The binder covers a largely helical face of the Echinococcus carbonyl reductase [NADPH], together with nearby loops and the enzyme's C-terminal tail. This surface mixes methionine, leucine and cysteine side chains with polar and charged groups. All structures and binding outcomes here come from computation, and none has been measured.

Target sequence: MLTTDSTAPFGEQARVTIATNYTATVKMCTGLLPLMAKDSRLVNVASTMAAMMLLCSMSKEMAAKFKSHLSLHELDELMASLIAFITLKHAEVGDHEKAGFSNSAYGMSKVGLWRATSILAEKFKSHPRHILINSCCPGYVDTDMTNHKGHKTVLEGADTPVYLATLPKDATEPFGQFVNERHVADVDKECPL

Starting antibody Fv: VH: EVQLLESGGGLVQPGGSLRLSCAASGFTINDVFMSWVRQAPGKGLEWVSTILPHDGKTYDAESVKGRFTISRDNSKNTLYLQMNSLRAEDTAVYYCAKLQVIYYDGDVGVFLDPWGQGTLVTVSS VL: QSALTQPRSVSGSPGQSVTISCTGTRSEYRNPEFISWYQQHPGKAPKVIIYDDSTRPSGVPDRFSGSKSGNTASLTISGLQAEDEADYYCSARYKGKLLFGGGTKVTVL

Computed backbone of the complex, before any changes:
């Protein structure tokens, strides 16, 4: 659930979306990881929107902070700063330009998920259960959530998450990576267009 | 009201240089994608270059890479196209346009709106 | 290189419908996504009339419609009027590039 009230002010919609998609997911990950079996896989569904946000929707300085060495607490602080920045930009434009922000809250949550995944992977790097922790983009999938506008079938959208979830038992890679179309991608080098 | 006002076109000899300007009003140029598109006389539309908001990474058509540079001056809210080593085939009307971008999971929809009026560049002896 | 193929011209009488195709021609462009369509009258800047395959911007008459099936997008102009005589371009994005079709001249007979 991205938001519970589409008529709420943008800043409130953004906070609710972040709490639902980012905060709750990270809390679930931190709770589940100690309980997961040996050679398990954790796959967070992020998006190439994370690359777009880093390259196009925040300042160079803020993007550098997201890519720096961070704790989960520091990531939470950056997420609050990003929400404030995008909310300000939304308030600065006229009503006819506001439609361009319709996916911004969702995109912000995907930046958070992308970074949280790499932070968690580093934390569990030497853990004796050898849990592989990655994030991925499923592509634009034909679902009810996309009003069936997605260009991938549900099966095509599942391809990369299933690939990561079914990595061979003794695999050590990918680990702590963002994976697009079965390939490790550097969000800094993704073309947002 | 959103407006794009192009200037700087003219007659130039092969090998010469020219800088096009596009003054933007009604929006902050640093916050949006901007593109140059050209059209040779009697020919179709050809994309030239795009600059990203904030980061300012650029993408250039192969036909102009190394010769043309898209840039902006945020204090003047103005887009530029620096054209060097001009050739006869660069003769065209040059349009600036705002690139509208709609993001989806794993995909991107784009379109150009609005367009400026265009400025003519003629490269001839 | 043109990755999007359009017919050079189409014609119709007032009140009829015309359809312009836009087809991806190479394997990496075979299913072009999020097609936009531009109308250009002589001496004027292009104007977007369709984006995201089928969406009309505010102010574009509903006689303009876009659709997509497989690797072919289509612009249909129903109830053809004299003012629809113009050049029409399809466009798609590919990895940081904007691609344009070669353009189609619509003639109103």

Numbering runs sequentially along each chain rather than by an antibody scheme. Binder residues are marked VH or VL, and unmarked residues belong to the target. At the outset, CDR-H2 lies against target Leu55 through Met58, CDR-H3 reaches toward Met49, Tyr106 and Tyr140, and both chains meet the terminal Leu193. Each mutant is built on the current lead, initially this starting design, and compared with it.

The first mutant is VH p.Lys57Arg, in CDR-H2, where the lysine has no lasting contact with the target. The predicted effect on binding is positive. The arginine rests against target Leu55 and hydrogen-bonds to the backbone of Asp188. Its longer reach and broad guanidinium group probably let it link the helix to the tail. This mutant becomes the current lead.

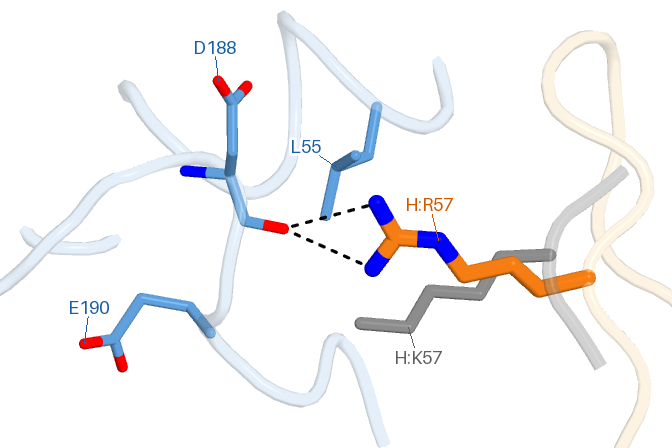
VH p.Lys57Arg near target Leu55, Asp188 and Glu190, with the old side chain gray, the new one orange and target residues blue. These views use one predicted model apiece and draw its polar contacts as dashes; the discussion ignores those that don't recur across predictions.

VH p.Asp55Asn changes a CDR-H2 aspartate that leans on target Leu55. With it, the binder is predicted to grip the target far worse. The asparagine still touches Leu55, and VH Arg57 gains a bond to the Glu190 backbone, but VH Asp31 loses its packing on Lys89, VH Leu99 leaves Leu193, and VH Asp105 loses a backbone bond to Tyr140. The local contacts do not explain so large a drop, and the mutation is discarded.

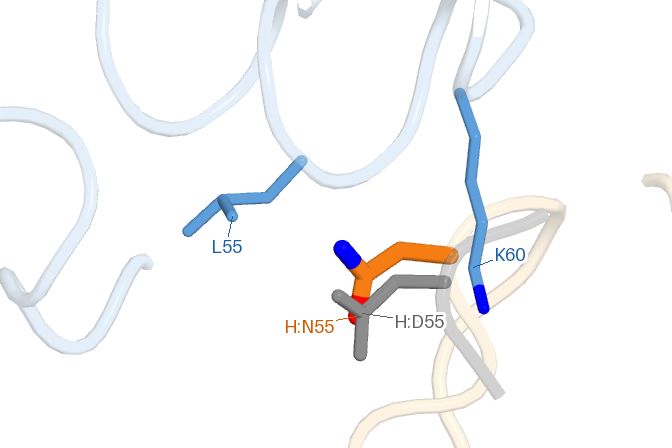
VH p.Asp55Asn with target Leu55 and Lys60.

VH p.Gly106Ala adds a methyl group to a CDR-H3 glycine whose backbone hydrogen-bonds to target Thr48. Modelling places it level with the current lead. The alanine touches Gly139 instead, while the VH Leu99 contact with Leu193 and the VH Asp105 backbone bond to Tyr140 disappear. There seems to be room for a side chain, but no net reward, so the glycine stays.

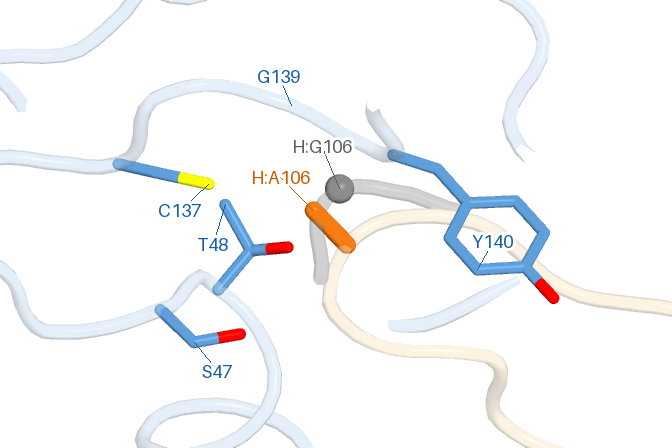
VH p.Gly106Ala with target Ser47, Thr48, Gly139 and Tyr140.

VH p.Tyr104Arg replaces a CDR-H3 ring that lies against target Tyr140. The computed verdict is inconsequential. Arginine lies against the same residue, VH Asp105 joins it there, and VH Leu52 picks up Leu193. A flat guanidinium group can plausibly stand in for an aromatic ring here. The current lead is unchanged.

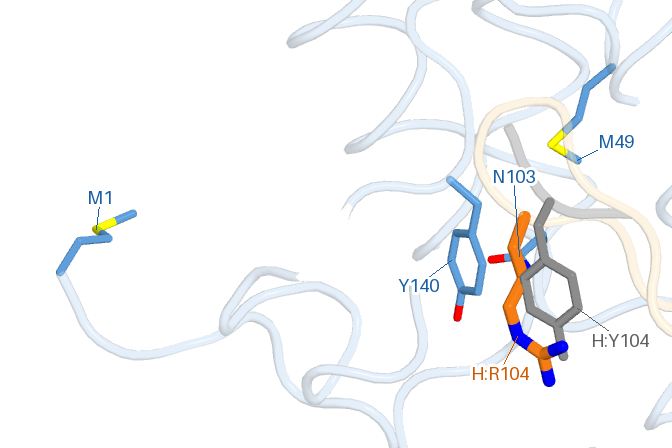
VH p.Tyr104Arg with target Met49, Asn103 and Tyr140.

The next mutant combines VH p.Asp31Gly, VH p.Tyr59Asn and VL p.Asn31Tyr. VH Asp31, in CDR-H1, forms a salt bridge with target Lys89, though it also sits near the like-charged Glu92. VH Tyr59, in CDR-H2, rests on Cys191, and VL Asn31 has no stable contact. Introducing all three is expected to lower binding sharply.

The glycine only grazes Lys89, the asparagine only grazes Leu193, and the VL tyrosine finds no partner. VH Leu52 also comes away from Cys56 and Pro192, despite some new contacts on the tail. Losing both a salt bridge and an aromatic contact is a likely cause, but the three mutations cannot be separated, and none is kept.

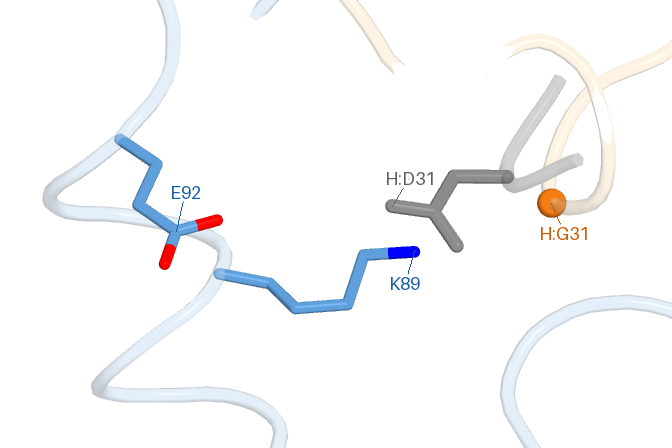
VH p.Asp31Gly with target Lys89 and Glu92.

VH p.Tyr103Trp comes with VL p.Thr55Trp and VL p.Ser58Gly. The CDR-H3 tyrosine covers target Met49 and Met52 and bonds through its backbone to Asn103. In CDR-L2, the threonine brushes Lys149 and the serine is free of the target. The modelled effect on binding is negative.

VH Trp103 keeps the tyrosine's contacts and adds Pro192, neither new VL residue engages the target, and VH Gly106 loses its bond to Thr48. The larger ring may disturb the loop, although the VL mutations could also be responsible. The set is dropped.

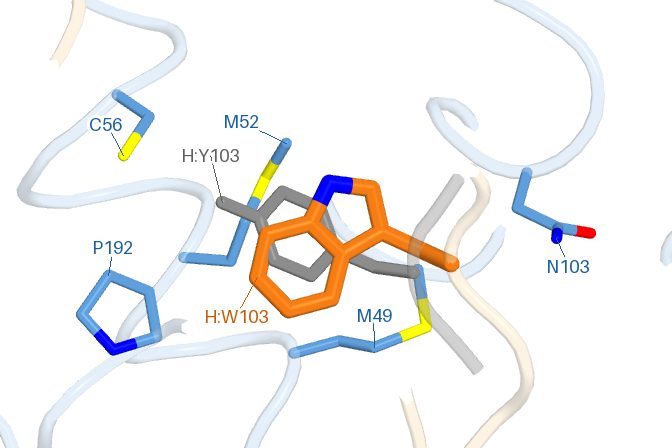
VH p.Tyr103Trp with target Met49, Met52, Asn103 and Pro192.

Another triple mutant carries VH p.Phe33Met, VH p.Leu99Ile and VL p.Ser58Glu. VH Phe33, in CDR-H1, spans target Cys56 and Leu193, VH Leu99 in CDR-H3 also touches Leu193, and the VL serine makes no contact. With these mutations, the predicted grip is far weaker.

The methionine keeps Leu193 but trades Cys56 for Met52, and neither the isoleucine nor the glutamate holds on to the target. VL Lys95 gains a backbone bond to Leu193, while VH Asp105 loses its bond to Ser47. Poorer hydrophobic packing around the tail may be the cost, though no single mutation can be blamed from this mutant. All three are set aside.

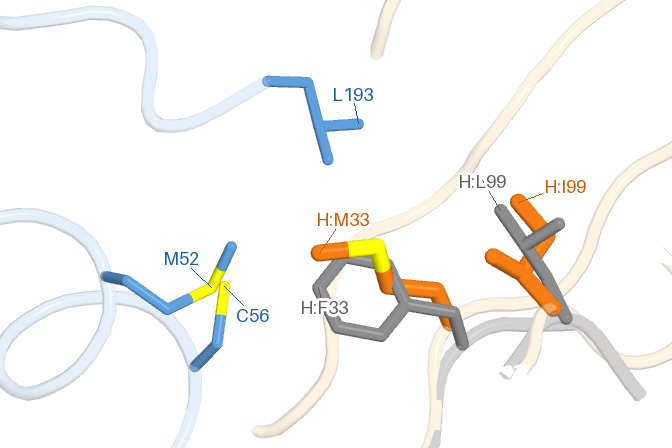
VH p.Phe33Met and VH p.Leu99Ile with target Met52, Cys56 and Leu193.

VH p.Gly106Gln returns to the glycine that bonds to target Thr48. The calculation puts this mutant about even with the current lead. Glutamine hydrogen-bonds to the Ala46 backbone and to Tyr106, and fits against Ser47 and Cys137 through Gly139. Meanwhile, VH Asp105 gives up its own bonds to Ser47 and Tyr106. As with alanine, gains and losses appear to cancel, and the glycine remains.

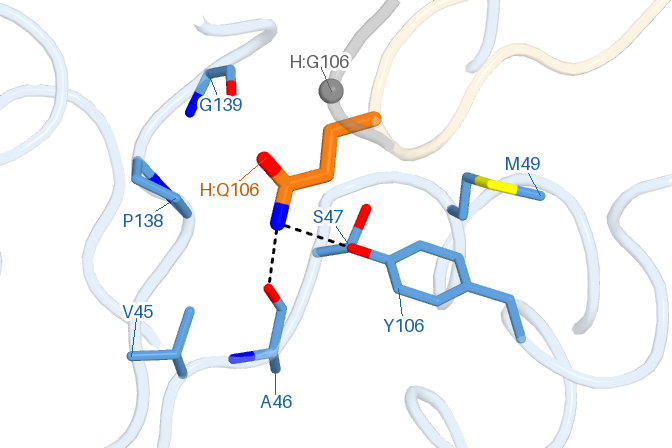
VH p.Gly106Gln with target Ala46, Ser47, Tyr106, Pro138 and Gly139, the old binder overlaid on the new pose.

VH p.His54Leu alters a CDR-H2 histidine that sits against target Ser57 and Met58. The predicted verdict is detrimental. Leucine retains both contacts and adds Cys56, while VH Leu99 slips off Leu193. These contacts offer no clear explanation, though a flat, polar ring may suit the end of this helix better than a branched hydrocarbon. The histidine is retained.

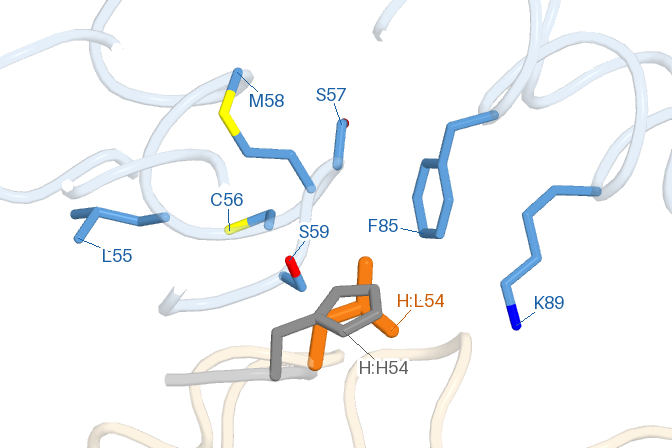
VH p.His54Leu with target Cys56, Ser57 and Met58.

VH p.Ile102Val, VH p.Tyr103Ile and VH p.Asp105Ala together trim CDR-H3. VH Ile102 lightly touches target Ala99, Ser102 and Asn103, and VH Tyr103 covers Met49 and Met52. VH Asp105 hydrogen-bonds to Ser47, Tyr106 and the Tyr140 backbone. Introducing this set is predicted to lower binding.

The valine makes no steady contact, the isoleucine keeps Met49 and the backbone bond to Asn103 but loses Met52, and the alanine merely rests on Tyr106. The pose shifts, bringing CDR-H2 further onto Leu55 and breaking the VH Asp31 salt bridge to Lys89. The smaller side chains probably anchor the loop less well as a group, and they are not carried forward.

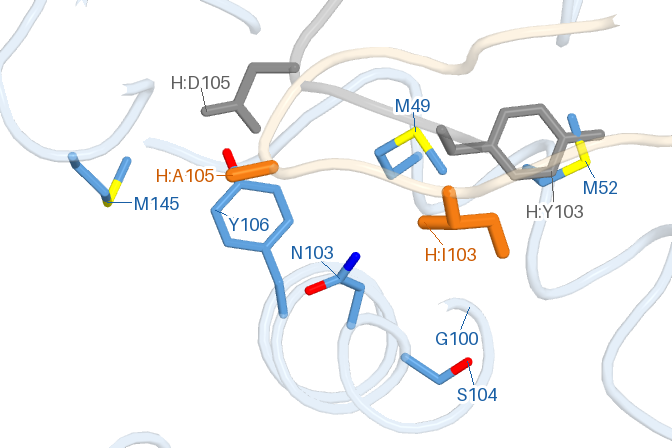
VH p.Tyr103Ile and VH p.Asp105Ala with target Met49, Met52, Asn103 and Tyr106.

VH p.Phe33Met now appears alone, replacing the ring between target Cys56 and Leu193. Its computed effect on binding is negative. Methionine touches both residues and also Met52, and VL Lys95 again bonds to the Leu193 backbone, but VH Leu99 loses Leu193 and VH Gly106 loses Thr48. A rigid ring probably fills this space better than a flexible chain. That would account for part of the larger drop in the triple mutant, and the phenylalanine stays.

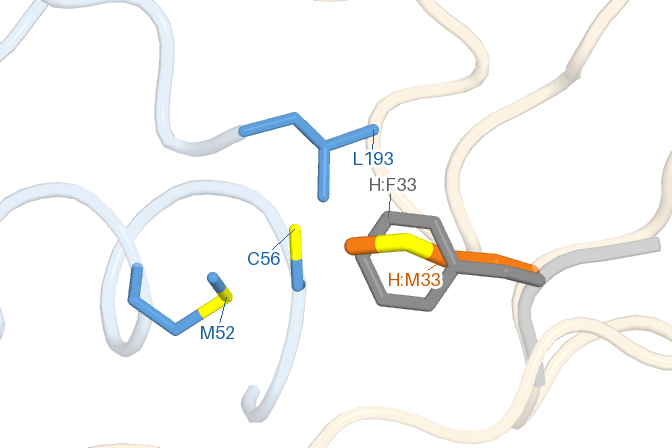
VH p.Phe33Met with target Met52, Cys56 and Leu193.

VH p.Tyr59His puts a smaller ring in place of the tyrosine on target Cys191. With this mutation, the modelled binder holds the target far worse. Histidine moves to Leu193, touching it and bonding to its backbone. VH Gln100 gains His96 and VH Val108 gains Leu193, but VH Leu52 loses Pro192, VH His54 loses Ser57 and VH Leu99 loses Leu193. Both replacements at this position abandon Cys191 and loosen CDR-H2, suggesting that tyrosine's length helps seat the tail. The mutation is discarded.

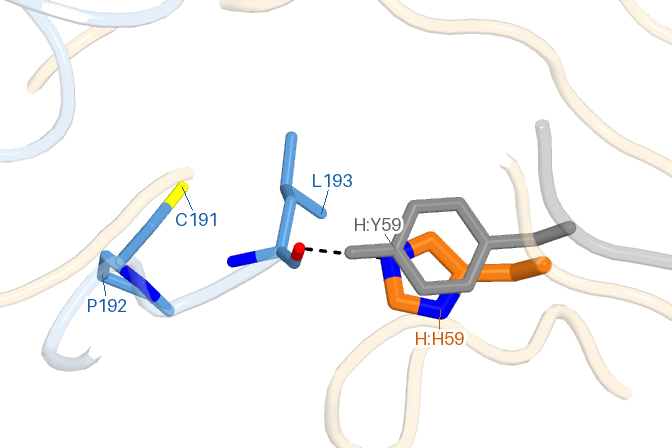
VH p.Tyr59His with target Cys191, Pro192 and Leu193.

VL p.Glu28Asp shortens a CDR-L1 side chain that has no regular target partner. Prediction places it alongside the current lead. The aspartate likewise finds no partner, and keeping the same charge away from the interface would be expected to matter little. The glutamate stays.

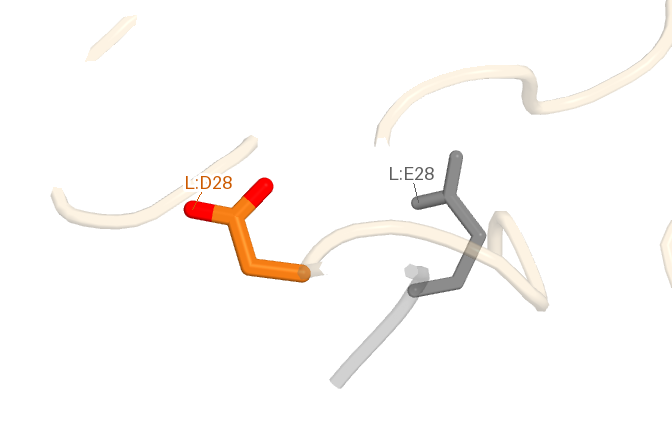
VL p.Glu28Asp with the old binder overlaid on the new pose and no target residue near enough to draw.

VH p.Asp55Ser revisits the aspartate against target Leu55. The modelled verdict is beneficial. Serine keeps that contact and hydrogen-bonds to the Leu55 backbone through both its own backbone and its hydroxyl. VH His54 now meets Cys56, and VH Leu52 and VH Val108 meet Leu193, although VH Leu99 and VH Gly106 lose their contacts.

Asparagine also removes the charge and fares far worse, so neutrality alone is not the explanation. More likely, the short hydroxyl side chain lets the loop come close enough to bond to the target's main chain. This mutant becomes the current lead.

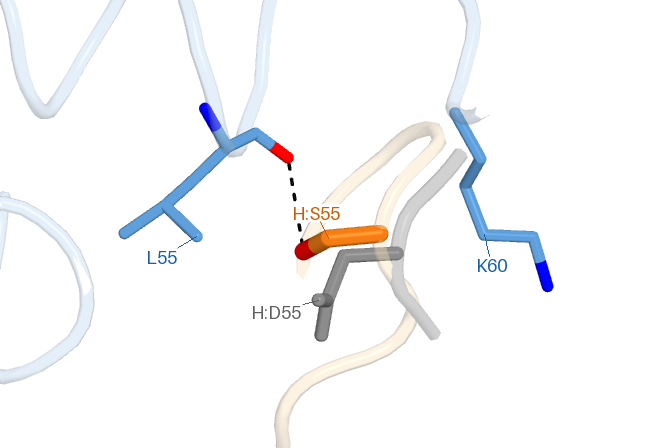
VH p.Asp55Ser with target Leu55 and Lys60.

VH p.Leu52Val shortens a CDR-H2 leucine that now touches target Cys56, Pro192 and Leu193. Introducing it is expected to lower binding greatly. Valine reaches only Cys56. It appears too short to join the helix to the tail, so the leucine is kept.

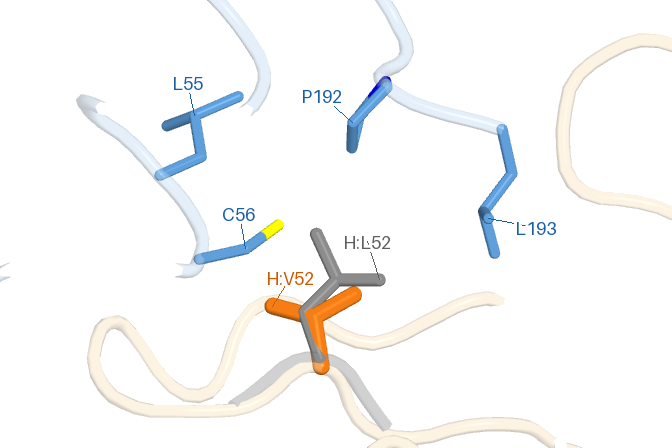
VH p.Leu52Val with target Cys56, Pro192 and Leu193.

VH p.Gln100Tyr and VH p.Phe111Tyr, both in CDR-H3, are combined with VL p.Glu33Leu in CDR-L1. Neither original VH residue has a persistent target contact, and the VL glutamate only skims His151 in the current lead. The predicted effect on binding is positive.

VH Tyr100 lies against His96 and Glu97 and bonds to the His96 backbone, while VH Tyr111 hydrogen-bonds to His96. The VL leucine has no steady contact. Tyrosine offers both a packing surface and a hydroxyl, which plausibly suits this polar patch, but the credit cannot be divided among the mutations. All three enter the current lead.

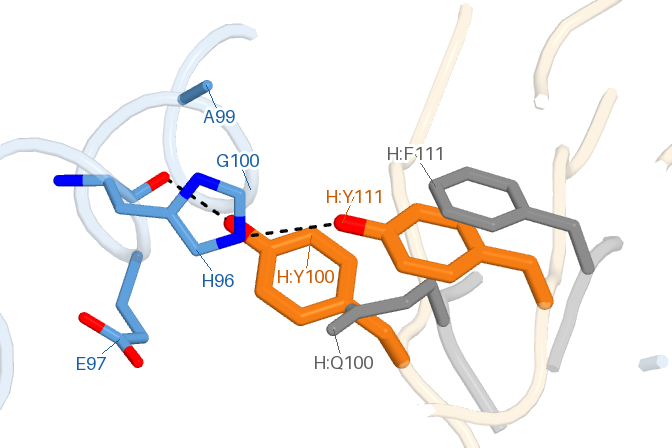
VH p.Gln100Tyr and VH p.Phe111Tyr with target His96 and Glu97.

VH p.Asp107Ile replaces a CDR-H3 aspartate that touches target Tyr140 and His151 in the starting design but has no steady contact in the current lead. With it, the binder is predicted to grip about the same. Isoleucine settles against those two residues, while VH Tyr100 loses Glu97. The gain and loss may offset each other, and the mutation is not adopted.

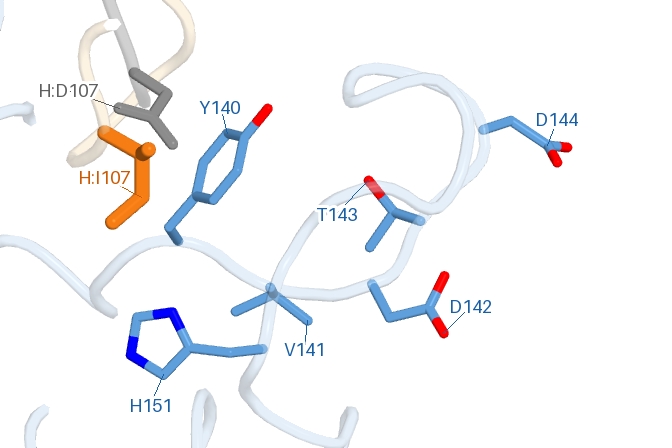
VH p.Asp107Ile with target Tyr140 and His151.

The best design overall carries VH p.Lys57Arg, p.Asp55Ser, p.Gln100Tyr and p.Phe111Tyr, plus VL p.Glu33Leu. It is predicted to bind far better than the starting design, and its interface is modelled with confidence.

Final sequences: VH: EVQLLESGGGLVQPGGSLRLSCAASGFTINDVFMSWVRQAPGKGLEWVSTILPHSGRTYDAESVKGRFTISRDNSKNTLYLQMNSLRAEDTAVYYCAKLYVIYYDGDVGVYLDPWGQGTLVTVSS VL: QSALTQPRSVSGSPGQSVTISCTGTRSEYRNPLFISWYQQHPGKAPKVIIYDDSTRPSGVPDRFSGSKSGNTASLTISGLQAEDEADYYCSARYKGKLLFGGGTKVTVL

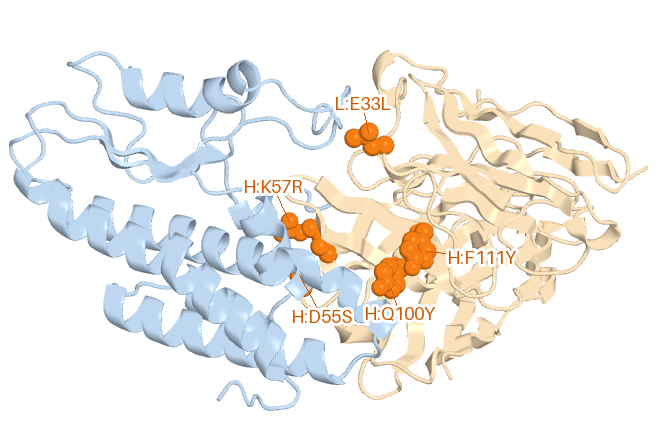
The whole final complex, with the target pale blue, the binder pale orange and side chains that differ from the start as orange spheres.

The predictions favor a binder that holds target Leu55 and Cys56 together with the tail from Cys191 to Leu193. That calls for phenylalanine at VH 33, leucine at VH 52 and tyrosine at VH 59, with VL Arg93 and VL Gly96 bonding to the Leu193 backbone. Around this core, they favor histidine at VH 54, a small hydroxyl at VH 55 and arginine at VH 57, the latter two bonding to the target's main chain. Tyrosines at VH 100 and VH 111 appear to suit His96. VH Asp31 on Lys89, VH Tyr103 on Met49 and Met52, and VH Asp105 on Tyr106 look worth preserving, although the evidence for these and for the His96 pair comes from combined mutations.

The predictions argue against shorter or more flexible side chains at the tail, leucine at VH 54 and asparagine at VH 55. The substitutions tried at VH 104, VH 106, VH 107 and VL 28 are tolerated but bring no predicted gain, even when they add contacts.